# Side-chain replacements in a minibinder for uridine phosphorylase

A phenylalanine at the end of a helix marks this site on uridine phosphorylase, beside a set of largely hydrophobic strands.

Target sequence: MNETIVAEKRGEVVVPNRWEDGGHPIYEIEHLGKRLAFFHPGVGAPLAAGLLEEAIAFGCRKFVVCGGCGALDKSLTVGKLILVESAVRDEGVSYHYIQPGREIKTQPRALNALRSTLTRRGIPFVSGKTWTTDAPYRETQSMIDARRAEGCLTVEMEAASLLAVAQFRDVLLGQILYSGDDLSGDSWDTRGWQSRREVRESLFWLAADACLEM

Starting binder, 73 residues: MKGILEEFFPDQDDGSDIVMEWPSVSNREDAVEYLARKAFGDASPEHRERVRELLDSDDMGLRKRMTLRLLGE

Here is the predicted structure of the unmutated complex.
Amino acid sequence: MNETIVAEKRGEVVVPNRWEDGGHPIYEIEHLGKRLAFFHPGVGAPLAAGLLEEAIAFGCRKFVVCGGCGALDKSLTVGKLILVESAVRDEGVSYHYIQPGREIKTQPRALNALRSTLTRRGIPFVSGKTWTTDAPYRETQSMIDARRAEGCLTVEMEAASLLAVAQFRDVLLGQILYSGDDLSGDSWDTRGWQSRREVRESLFWLAADACLEM
Amino acid sequence: MKGILEEFFPDQDDGSDIVMEWPSVSNREDAVEYLARKAFGDASPEHRERVRELLDSDDMGLRKRMTLRLLGE
């Protein structure tokens, strides 16, 4: 995705951003007459939080995260994007940033901006709580049942940590997720989303629009 | 028909993407100037070189120290 977007939009690598696991280059593009940057942090909260900290250090103050998740109750999420209102902190990173607690909420300004963008574009979505876990192979049925009982719609591995960094550093961050259920032949964009890659690309540009509108 | 991501990055569909507004820079050299002023107070050739060292380094100790400096820590 990142190199393809760079080629099409005349994007440039601003920061090679090498870590011990390889490069996480920050690309810069022009979109709707404005400058945007983006990067792919990989999977997992420690790396994503570290890369977010670097982006904040570089002067970025408004962020939209878009990515995949697992659905905990397909009846609630099928055919819809998921707007993250809060995240259960089943991970370690957030505890280095904010006081201990069960969950962390998306800042109202970021949440409202994303909701406005999705609503204006007629994009089907549900908003709610995600479960952020450090341990995907401990997503047992018992754990899934517990998280569903407390209202989680989805599971992923970064949301709570990124929200915690954003709160600590006083920057705006909102998140839009998609799940495999949205790729099972029902497109949340009825105009032509036919594959996981088409959904991911469309979600990226939606995130770009939302970032500029935040 | 293949989407742009599938054509150029056929195996890259894991994790998230983070999109952000970066209004202070329009290219790498603008970023170097911005960061030099933020970290050191001016964008002299010496300070610009220190920033380039940071941006191109894979030394995590250097990156951490410079990142914390830029964050005001």

The binder pairs its own strand with the target's strands, while its second, third and fourth helices gather around that phenylalanine, target Phe58. Every structure here is computed rather than measured, as is every verdict on whether binding rises, falls or holds. Each round makes replacements in the best design so far, called the template.

## Round 1: S16L

Here S16L is examined, and predicted binding is essentially unaffected. This binder loop position keeps its backbone hydrogen bond to target His40, and leucine adds contact with target Pro41, Val65, Gly67 and Glu158. Losses elsewhere may offset the extra packing. The template keeps serine.

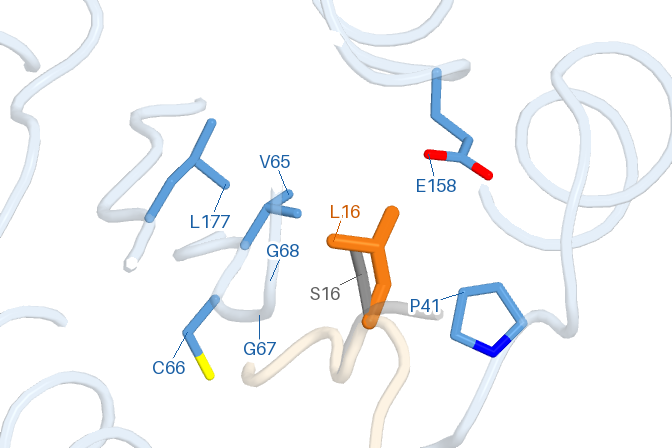
S16L near target Pro41, Val65, Gly67 and Glu158, with the old side chain gray, the new one orange and target residues blue. Dashes in these pictures mark polar contacts in a single prediction; the text counts only contacts that most of the models share.

## Round 2: W22L

I'd call W22L neutral for predicted binding, so tryptophan stays. Binder Trp22, just past the strand, touches target Val14, Ala37, Phe58 and Cys60 and hydrogen-bonds to the Phe58 backbone. Leucine settles against target Glu28, Arg35, Leu36 and Ala37, apparently an even trade.

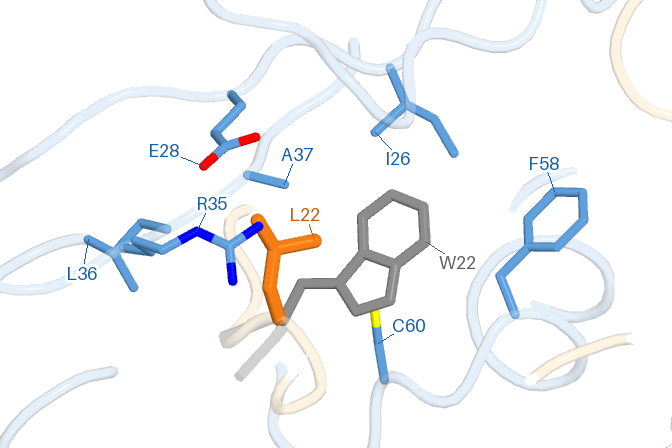
W22L among target Glu28, Arg35, Ala37 and Phe58.

## Round 3: E21I

The E21I variant is predicted to bind about as well and is not kept. The binder strand retains its backbone pairing with target Lys62, and isoleucine adds packing against target Lys62, Cys211 and Leu212. The contacts do not explain why this earns nothing.

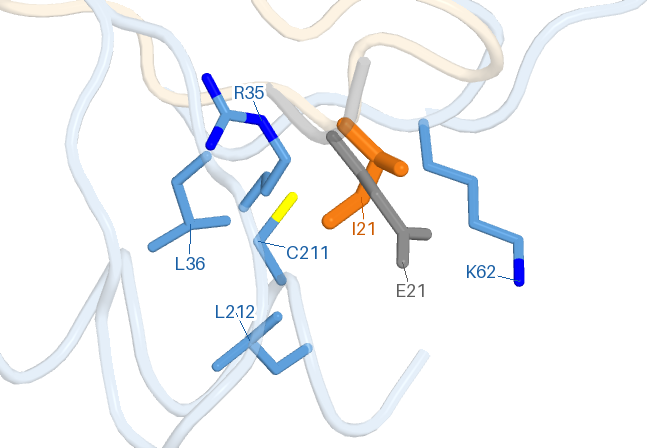
E21I beside target Lys62, Cys211 and Leu212.

## Round 4: T67Y

Once T67Y is made, the binder is expected to grip about as tightly as the template does. Binder Thr67, in the fourth helix, rests on target Glu54. Tyrosine also reaches target Ala57 and Phe58, but binder Trp22 loses its hydrogen bond there, perhaps cancelling the gain. Threonine stays.

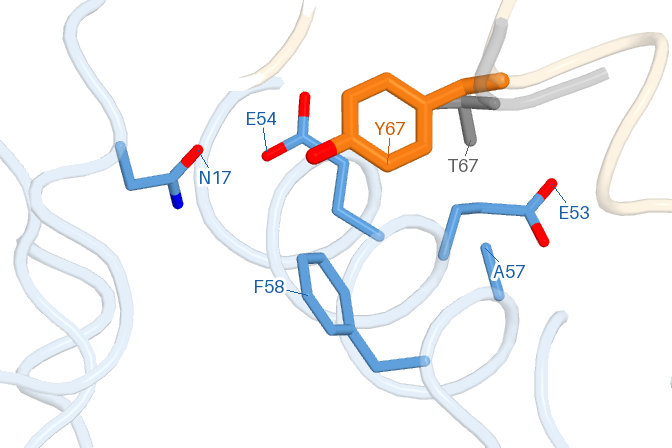
T67Y near target Glu54, Ala57 and Phe58.

## Round 5: L54F

Here L54F is examined, and predicted binding is enhanced. Leucine in the binder's third helix only grazes target Phe58, whereas phenylalanine packs against it. The larger ring plausibly closes a gap with an aromatic contact. This variant becomes the template.

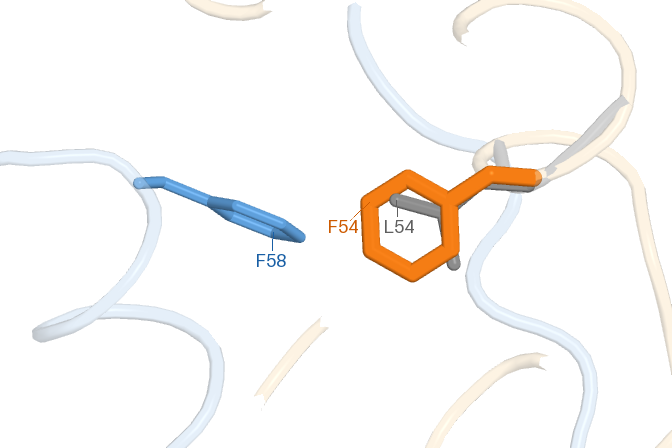
L54F beside target Phe58.

## Round 6: D56R

I'd call D56R a loser for predicted binding, and it is dropped. Binder Asp56, in the third helix, makes a backbone hydrogen bond with target Arg18. Arginine finds no lasting partner, the binder shifts, and its Leu55 leaves target Phe58. Repulsion between the arginines is a plausible cause.

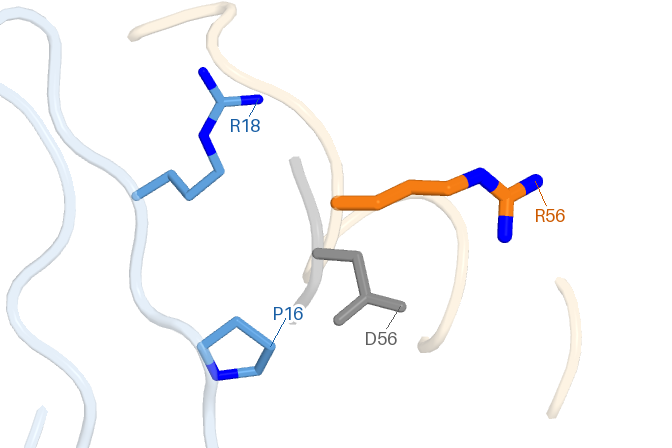
D56R near target Pro16 and Arg18.

## Round 7: M60I and T67Y

The M60I and T67Y variant is modelled to bind about as well. In the binder's fourth helix, Ile60 gives up methionine's contact with target Trp19 and only brushes target Glu20. Tyrosine again spans target Glu54, Ala57 and Phe58. Neither replacement is kept.

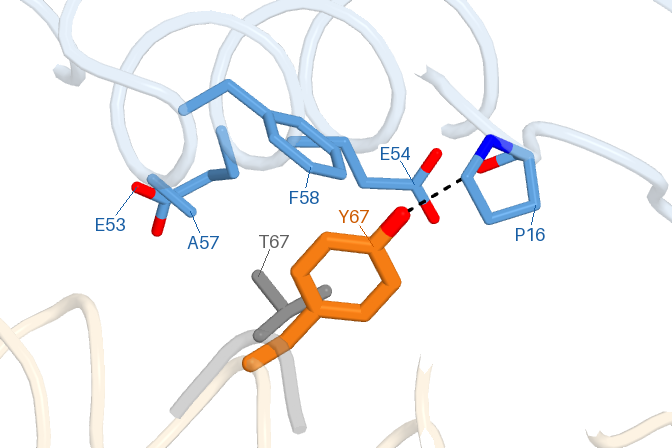
T67Y with target Glu53, Glu54, Ala57 and Phe58.

## Round 8: D13S and M20Q

Once D13S and M20Q are made, the expected grip is far looser than the template's, and both are discarded. No reliable bound arrangement emerges. In the template, binder loop residue Asp13 hardly meets target Tyr178, while strand residue Met20 nestles among target Ile26, Ala37, Phe39, Ala55, Cys60 and Phe63. A polar amide in that oily pocket is the likelier problem, though the pair cannot be separated.

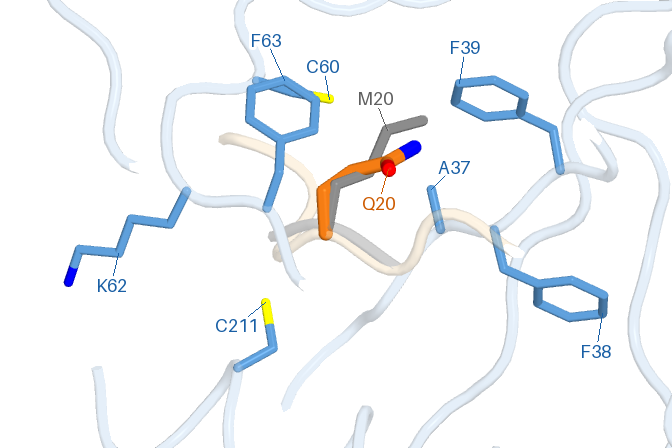
M20Q among target Ala37, Phe39, Cys60 and Phe63.

## Round 9: I18Y and W22Y

Here I18Y and W22Y are examined, and predicted binding is greatly diminished. The binder cannot be placed with confidence, so the template stands. Its strand residue Ile18 fits against target Phe39, Pro41, Phe63 and Val65, where tyrosine may be too bulky or polar. Binder position 22 tolerates leucine, which points suspicion toward I18Y without proving it.

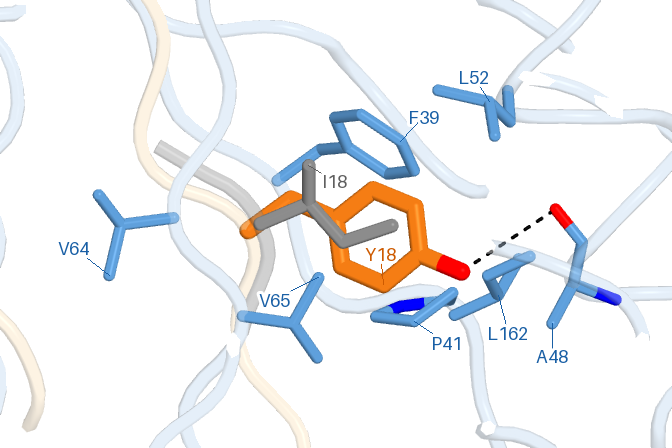
I18Y among target Phe39, Pro41, Val65 and Leu162.

## Round 10: I18A

I'd call I18A a loser for computed binding. Alanine preserves the backbone pairing with target Phe39 and still touches Phe39 and Pro41, but falls short of target Phe63 and Val65. Filling this hydrophobic space seems to matter beyond strand pairing alone. Isoleucine stays.

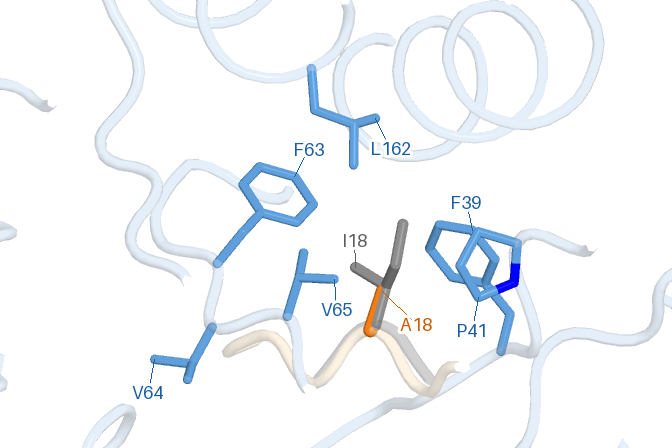
I18A among target Phe39, Pro41, Phe63 and Val65.

## Round 11: I18F and F54N

The I18F and F54N variant is predicted to bind worse and is set aside. Binder Phe18 reaches target Leu52 and Leu162 but loses Phe63, while binder Asn54 lets go of target Phe58. Removing the ring that helps in round 5 could explain the decline, leaving the effect of I18F uncertain.

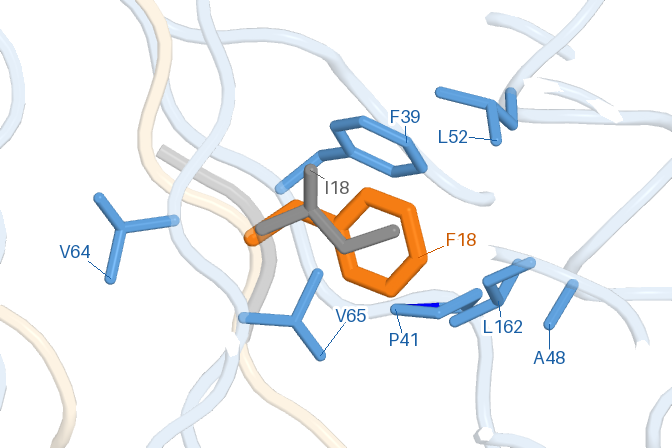
I18F among target Phe39, Leu52, Val65 and Leu162.

## Round 12: A31F and D58S

Once A31F and D58S are made, the binder is expected to grip more tightly than the template does. In its second helix, Ala31 scarcely reaches target Val14, whereas phenylalanine lies against target Phe58. Binder loop residue Ser58 rests on target Arg18, which aspartate only skims. Added aromatic packing and a closer loop fit may each contribute, and both replacements carry forward.

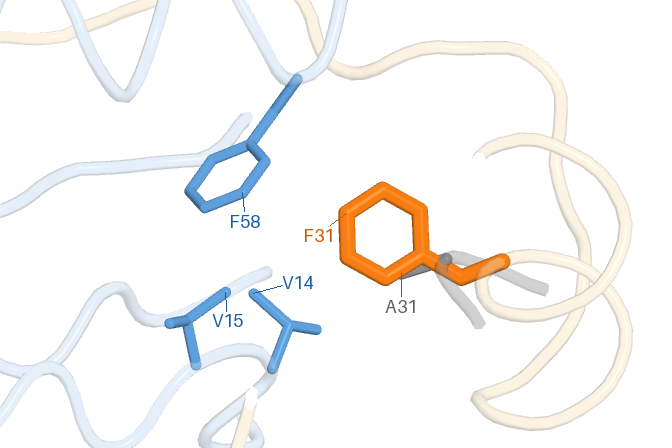
A31F near target Val14, Val15 and Phe58.

## Round 13: M20L and R63Y

Here M20L and R63Y are examined, and modelled binding is sharply diminished. Branched leucine keeps the strand pairing and gains target Phe38, but misses target Ile26 and Ala55. In the binder's fourth helix, tyrosine still touches target Asn17 but forfeits arginine's hydrogen bond to it, its contact with target Trp19 and its salt bridge to target Glu54. Either replacement could be responsible, and neither is kept.

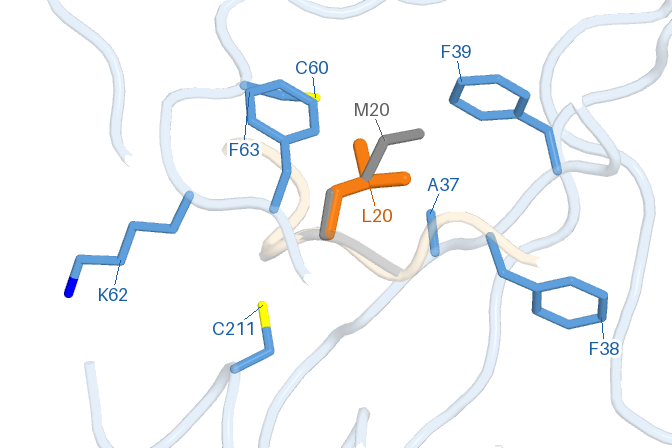
M20L among target Ala37, Phe38, Phe39 and Phe63.

## Round 14: M1Q and E7K

I'd call M1Q with E7K neutral for predicted binding. Binder position 1 has no stable target contact either way. In the first helix, the charge reversal exchanges a salt bridge with target Arg10 for one with target Asp181 and adds contact with target Cys69, seemingly an even swap. The template is unchanged.

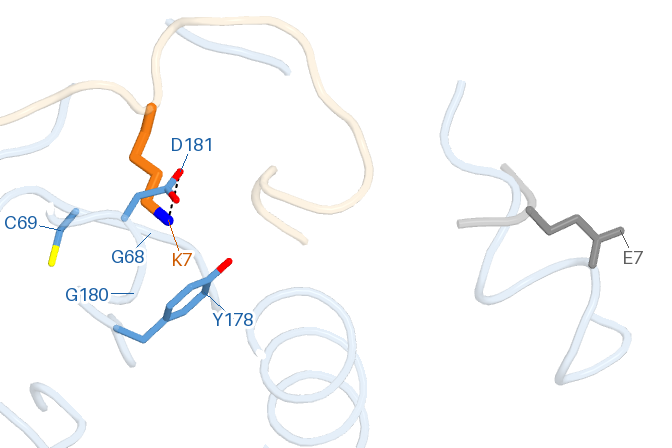
E7K near target Cys69 and Asp181, with the old binder overlaid on the new pose.

## Round 15: D17Y and M20E

The D17Y and M20E variant is computed to bind worse and is dropped. On the binder strand, Tyr17 trades a salt bridge with target Arg200 for packing on target Cys66 and Phe204 and hydrogen bonds to the target backbone. Binder Glu20 stays in the pocket but loses target Ile26 and Ala55. Burying its charge is probably costly, although neither replacement is tested alone.

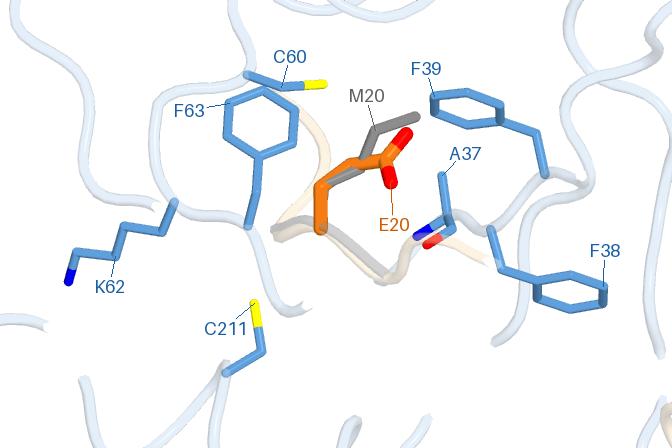
M20E among target Ala37, Phe39, Cys60 and Phe63.

## Round 16: D13P and D17V

Once D13P and D17V are made, the predicted grip is tighter than the template's, and both are kept. Binder Asp13 only grazes target Arg196 and Arg200, whereas Pro13 makes a backbone hydrogen bond with Arg200. Binder Val17 surrenders the salt bridge, stays paired with target Cys66, and packs against target Phe38 and Phe204. Valine suits strands and aromatic neighbours, and proline may stiffen the loop, so either could help.

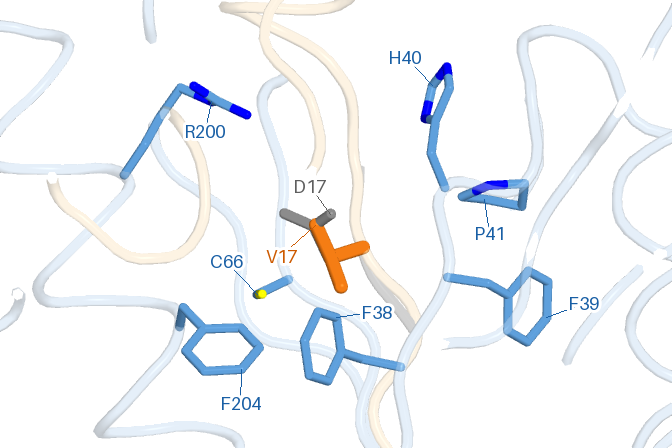
D17V among target Phe38, Cys66, Arg200 and Phe204.

## The resulting design

The best design carries D13P, D17V, A31F, L54F and D58S. It is predicted to bind far better than the start, with a confidently modelled interface.

Final sequence: MKGILEEFFPDQPDGSVIVMEWPSVSNREDFVEYLARKAFGDASPEHRERVREFLDSSDMGLRKRMTLRLLGE

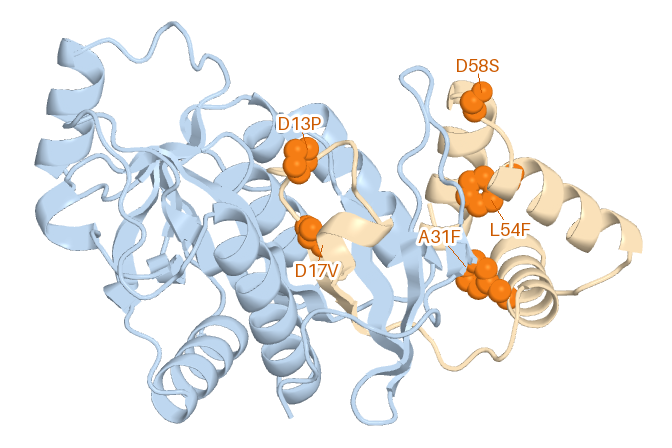
The final complex, with the target pale blue, the binder pale orange and side chains that differ from the start as orange spheres.

## What this target wants

The predictions favor a binder strand that pairs through its backbone and presents fitted hydrophobic side chains: Val17 against target Phe38 and Phe204, Ile18 reaching target Phe63 and Val65, and Met20 extending to target Ile26 and Ala55. They also favor aromatic packing around target Phe58, from binder Phe54 and possibly Phe31. Binder Arg63 supplies polar links to target Asn17 and Glu54. Of these binder positions, only 18 and 54 are tested by single replacements.

The predictions argue against alanine at binder position 18 and arginine at 56. Less certainly, they disfavor aromatic rings at 18, polar or branched residues at 20, and tyrosine at 63. Extra contact alone is not enough, since the added packing at binder positions 16, 21 and 67 leaves predicted binding about the same.